Researcher: How does a nanobody grip a surface that mixes aromatic rings, acidic side chains and exposed backbone? The target is a muconolactone isomerase domain-containing protein from Bacteroidota.

Target: MNRIAVITTKYASNYPDVDFEALKQKEIPMVMKWKEEGIIENFFVRTDANGAMLFFKDMEMEQVANKIESLPFFPYLEKVEYIDLNKIF

Starting nanobody: QGQLVESGGGLVQPGGSLRLSCADAGDSFSSDIMAWYRQAPGKERELVARITSTGIAVYADFVKGRFTISRDNAKSTLYLQMNSLKPEDTAMYYCARIQMRPPSRTYWGQGTRVTVSA

Structure prediction before any mutation:
């Protein structure tokens, strides 16, 4: 089964005037809805809050990119990596 | 092939103003994050300002309200209005286009020199 891992990086200290807590309150429900729809397998947030990992199931790269660009955090991301994966177990 | 061409640099006295421009011949300008970086001799390249495709701007702390980043998506042009220039602003200024969609990459211009001296 195919997966696309998305690894995001941000440095919140570069944006002192941005209310990231408010953005998080908008973003988490969006990703939870994707989980309920069966298109996200896992969602991890770094312990330093400077990024996340999302694992998409059975989606095309363009669709995944569209989902990522819809996220409230997207304007503040420094880097996004998209990695095709084969799930072994 | 998209090429980033900066202009507007030059020699200016302390307290003066310059407006930098960056023209992008590529066809993805309106969807990418655009940025200005600078590099003084012997120092690492550092962020000056960045602006999202929707116009959200972020500035480095040293800017302190003196610079304004803007973009004109219809003209595929990025700007940096630099006011109240100081000798420490002397550097090579680089335009960057940050492609967030796969494959993720940063494209750099060749730079324009800004010199602030009495």

Modeller: All structures and outcomes here come from comparing computed predictions, not measurements. Numbering is sequential along each chain. Substituted residues are the nanobody's; their contact partners are the target's.

Researcher: The first step puts tyrosine in place of Arg50, glycine in place of Val58, leucine in place of Ile98 and aspartate in place of Ser104. Arg50 pairs with Glu78 and hydrogen-bonds to Leu77's backbone, Val58 touches Tyr15, Ile98 has no steady partner, and Ser104 bonds to Val80's backbone. Does binding weaken or strengthen?

Modeller: It is predicted to weaken. No reliable pose emerges; lost polar bonds may contribute.

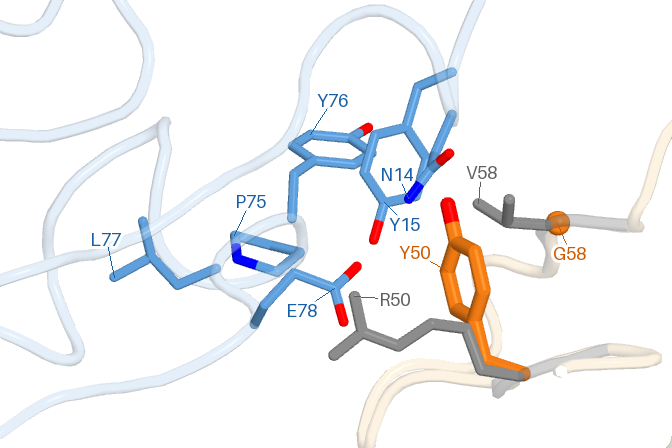
Tyrosine and glycine (orange) in place of Arg50 and Val58 (gray), overlaid on the parent pose near target Tyr15 and Glu78 (blue). Here and below, any dashes link polar atoms that lie close in one sampled model; the description keeps to bonds found in a majority of the models.

Researcher: Take alanine in place of Thr52, which touches Pro75, and leucine in place of Arg101, which bonds to Asn66 and Glu69. Is binding kept, gained or lost?

Modeller: Some is likely lost. The placement is uncertain, but leucine cannot supply arginine's salt bridge.

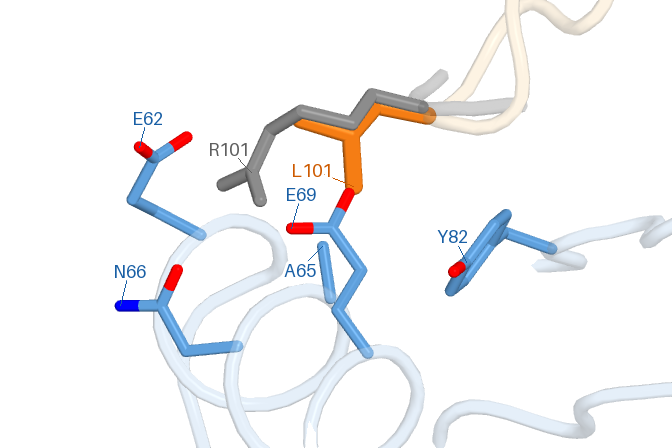
Leucine in place of Arg101, overlaid near target Asn66 and Glu69.

Researcher: In CDR3, Met100 lies against Phe74, Leu77, Lys79 and Val80, and Pro102 against Met61 and Tyr82. Does tryptophan in place of Met100, with leucine in place of Pro102, help or hurt?

Modeller: It hurts predicted binding, leaving no clear pose. Added bulk or a looser loop could be responsible.

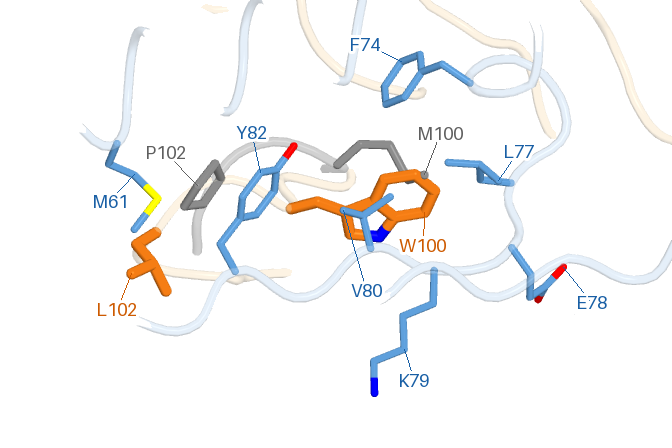
Tryptophan and leucine in place of Met100 and Pro102, near target Phe74 and Tyr82.

Researcher: Up, down or flat: binding with valine in place of Ile33, a CDR1 residue without steady contacts?

Modeller: Flat, as modelled. Valine finds no partner either, so trimming here probably matters little. The parent sequence stays.

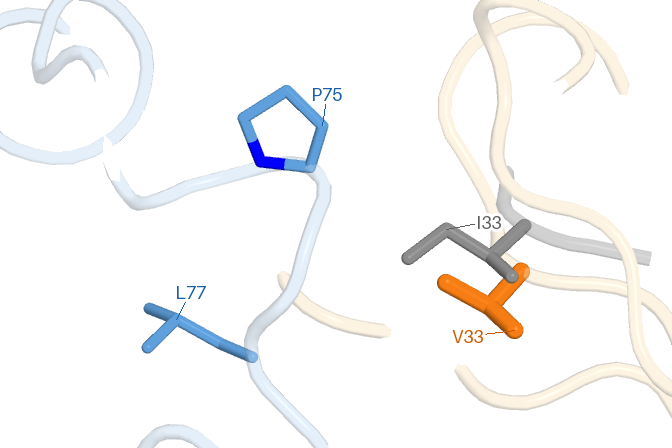
Valine in place of Ile33, with target Pro75 and Leu77.

Researcher: How does threonine in place of Arg50, with phenylalanine in place of Val58, compare with the parent sequence? These CDR2 positions hold Leu77, Glu78 and Tyr15.

Modeller: Its predicted affinity falls short, with no dependable pose. Threonine is neutral and probably too short to reach Glu78.

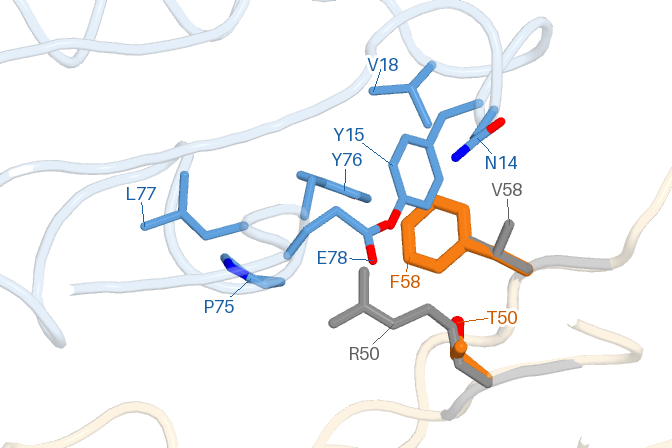
Threonine and phenylalanine in place of Arg50 and Val58, overlaid near target Tyr15 and Glu78.

Researcher: Consider leucine in place of Arg50, glutamine in place of Val58, lysine in place of Arg101 and phenylalanine in place of Pro102. Their respective partners include Glu78, Tyr15, Glu69 and Met61. Weaker or stronger?

Modeller: Weaker, by prediction. The docking is unresolved, and no single substitution can be blamed.

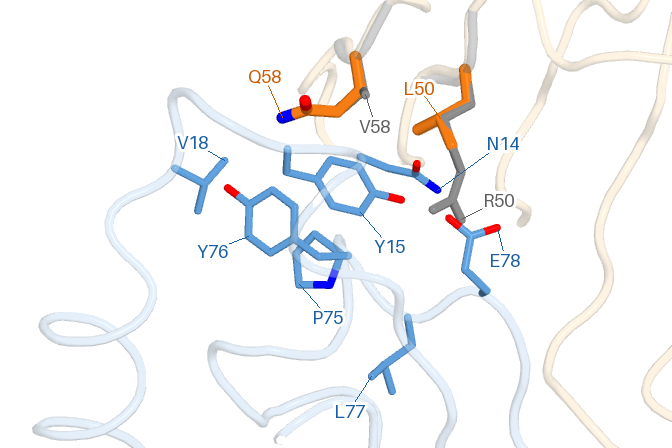
Leucine and glutamine in place of Arg50 and Val58, overlaid near target Tyr15 and Glu78.

Researcher: Does arginine in place of Met100, which nestles between Phe74 and Val80, keep, gain or lose binding?

Modeller: A large gain is expected, and this becomes the parent sequence. Arg100 still touches both, hydrogen-bonds to the backbones of Phe74 and Leu77, and bonds through its own backbone to Tyr82. Its stem probably mimics methionine while its tip satisfies exposed carbonyls. The pose shifts: nanobody Thr52 reaches target Tyr15 and nanobody Thr54 takes over from Ile56 against target Pro75, while Arg50 releases Leu77.

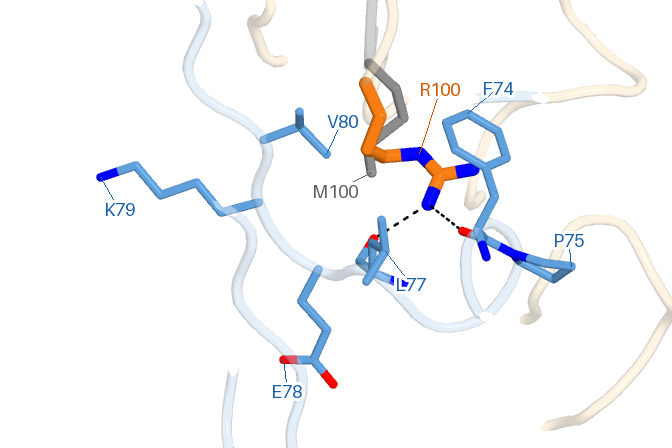
Arginine in place of Met100, near target Phe74, Leu77 and Val80.

Researcher: Does tryptophan in place of Arg100, the residue making those backbone bonds, help or hurt?

Modeller: It hurts in the prediction. Tryptophan covers Phe74 and Leu77 through Val80 in a shifted pose, but those bonds vanish, as does Arg50's salt bridge. Packing alone apparently cannot compensate.

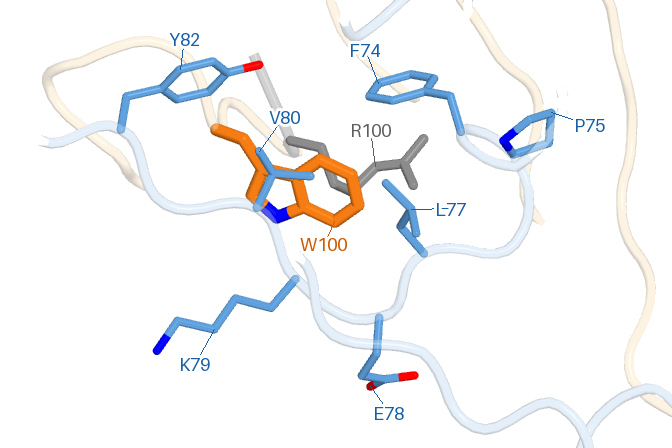
Tryptophan in place of Arg100, near target Phe74 and Val80.

Researcher: Now take threonine in place of Ser31, lysine in place of Arg50, threonine in place of Ile98 and glutamine in place of Arg100. Ser31 grazes Glu69 and Phe74, Ile98 grazes Glu78, and the arginines hold Glu78 and the backbone. Up, down or flat?

Modeller: Predicted binding is sharply down, without a settled pose. Losing both arginines' branched hydrogen-bonding tips is a plausible cause.

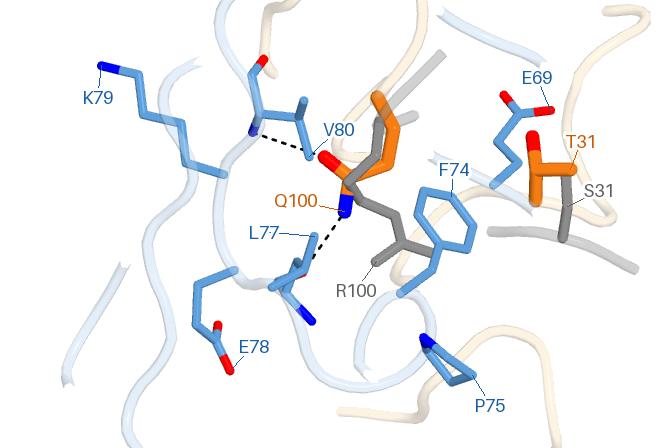
Glutamine and threonine in place of Arg100 and Ser31, near target Glu69, Phe74 and Leu77.

Researcher: How does the design compare with histidine in place of Ser31 and leucine in place of Ser53, Arg101 and Pro102? The serines only brush the target, Arg101 pairs with Glu62 and Glu69, and Pro102 meets Met61, Ala65 and Tyr82.

Modeller: It falls far short in computed affinity. No convincing pose forms, perhaps because those salt bridges are gone.

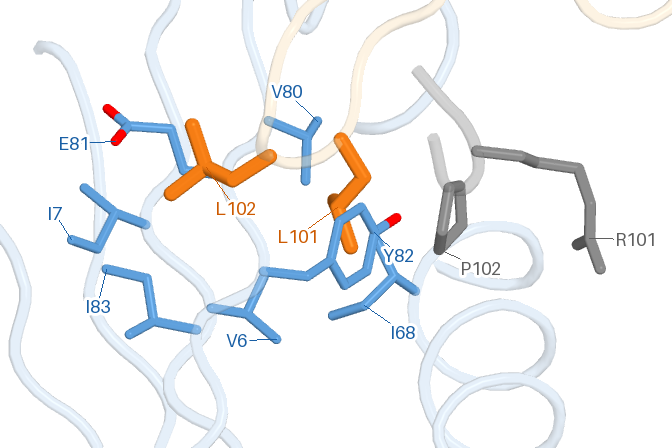
Leucines in place of Arg101 and Pro102, overlaid near target Val80 and Tyr82.

Researcher: What about arginine in place of Ser31, which skims Glu69, and asparagine in place of Thr54, which rests on Pro75? Does binding weaken or strengthen?

Modeller: It is predicted to strengthen, and both substitutions carry forward. Arg31 forms a salt bridge with Glu69; Asn54 keeps Pro75 and hydrogen-bonds to Tyr76. Longer reach at either position could explain the gain.

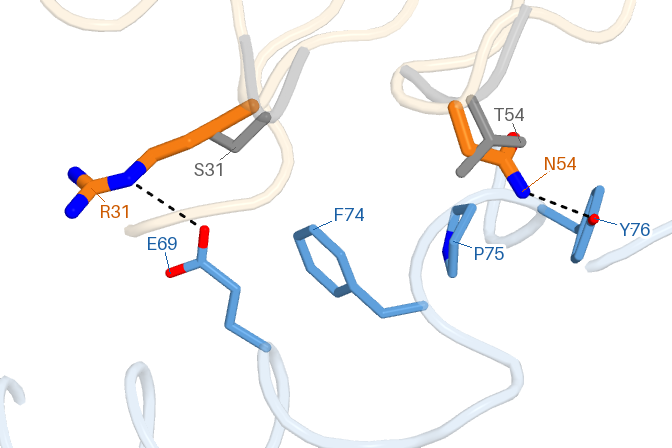
Asparagine and arginine in place of Thr54 and Ser31, near target Glu69 and Tyr76.

Researcher: Take proline in place of Val58, beside Tyr15, and phenylalanine in place of Pro102, beside Met61, Ala65 and Tyr82. Is binding kept, gained or lost?

Modeller: A large loss is likely. The pose is uncertain; moving prolines may disturb the nanobody's backbone.

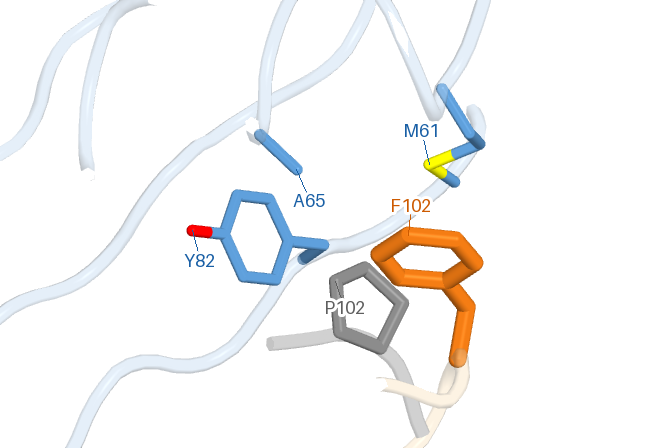
Phenylalanine in place of Pro102, near target Met61, Ala65 and Tyr82.

Researcher: This step repeats both substitutions, adding glutamate in place of Pro103 and lysine in place of Arg105, two residues lacking steady contacts. Help or hurt?

Modeller: It helps predicted binding, and all four enter the parent sequence. Pro58 touches Tyr15, Phe102 lies against Met61, Glu62 and Ala65, and Arg50 gains a hydrogen bond to Tyr15, although Arg100 loses Tyr82 and Arg101 its bridge to Glu62. Glu103 and Lys105 have no steady partners, so contacts do not explain the reversal. Removing Pro103 might let CDR3 accommodate the ring.

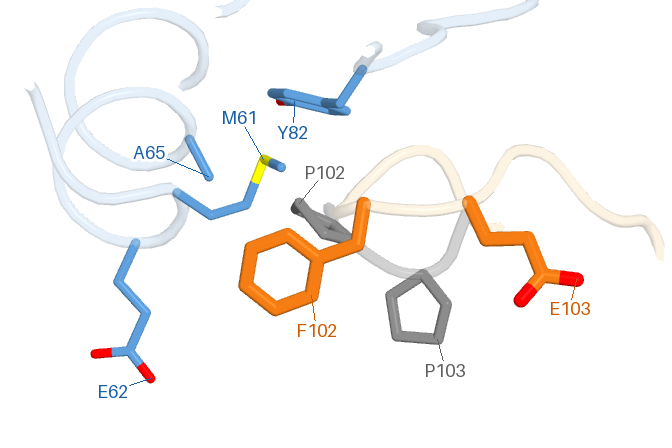
Phenylalanine and glutamate in place of Pro102 and Pro103, with target Met61, Glu62 and Ala65.

Researcher: Up, down or flat with leucine in place of Ile56, which now leans on Tyr76?

Modeller: Far down, as modelled. Leucine touches Val18 instead, suggesting that isoleucine's branching matters for fitting against Tyr76.

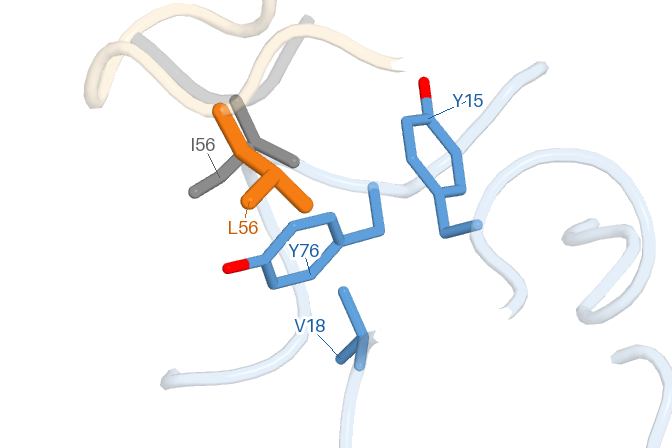
Leucine in place of Ile56, near target Val18 and Tyr76.

Researcher: Consider asparagine in place of Arg50, lysine in place of Arg100, serine in place of Phe102 and tyrosine in place of Glu103. The first three hold Tyr15 and Glu78, the exposed backbone, and the Met61 helix; Glu103 holds nothing steadily. How does this compare?

Modeller: Expected affinity falls far below the parent sequence's. No trustworthy pose remains, plausibly because three anchors change together.

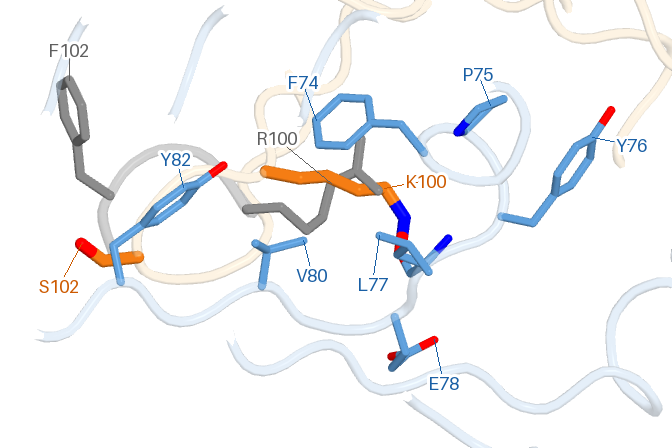
Lysine and serine in place of Arg100 and Phe102, near target Phe74, Leu77 and Tyr82.

Researcher: Nanobody Thr52 sits among Tyr15, Pro75 and Tyr76, while Ser104 touches Lys79 and bonds to Val80's backbone. Does tryptophan in place of Thr52, with aspartate in place of Ser104, weaken or strengthen binding?

Modeller: It greatly weakens predicted binding, and the placement is unclear. Tryptophan may crowd its niche, and aspartate lacks serine's hydroxyl donor.

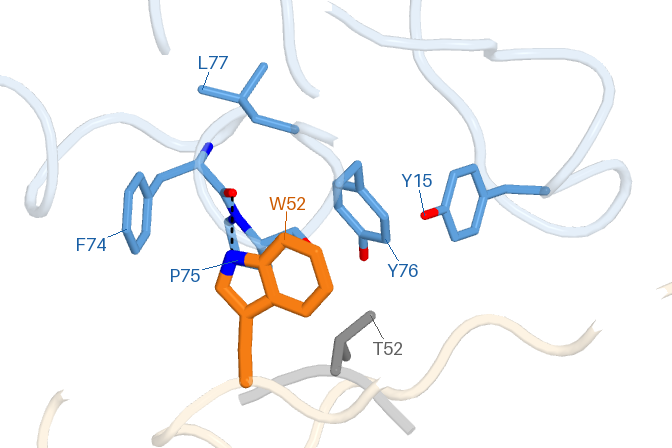
Tryptophan in place of Thr52, near target Tyr15, Pro75 and Tyr76.

Researcher: Which design comes out best?

Modeller: The one from step thirteen, predicted to bind far better than the start: QGQLVESGGGLVQPGGSLRLSCADAGDSFSRDIMAWYRQAPGKERELVARITSNGIAPYADFVKGRFTISRDNAKSTLYLQMNSLKPEDTAMYYCARIQRRFESKTYWGQGTRVTVSA

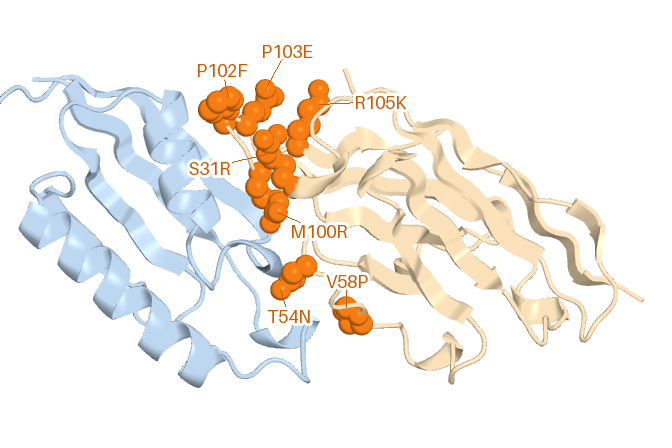
The final complex, target pale blue and nanobody pale orange, with substituted side chains as orange spheres.

Researcher: What does this target want from a binder?

Modeller: The predictions most clearly favor Arg100, a long side chain that both packs and donates hydrogen bonds to the target backbone at Phe74 and Leu77. Around it they favor positive charge, with Arg50 facing target Glu78, and Arg31 and Arg101 facing target Glu69. Compact Thr52, Asn54, Ile56 and Pro58 suit the target's Tyr15, Pro75 and Tyr76 patch, and small, polar Ser104 suits its Val80 backbone, though most of these preferences rest on combined substitutions.

They argue against removing those arginines, putting tryptophan at position 100 and perhaps 52, or using leucine in place of Ile56. The Pro58 and Phe102 pair is favored only alongside Glu103 and Lys105, so positions without steady contacts deserve attention too.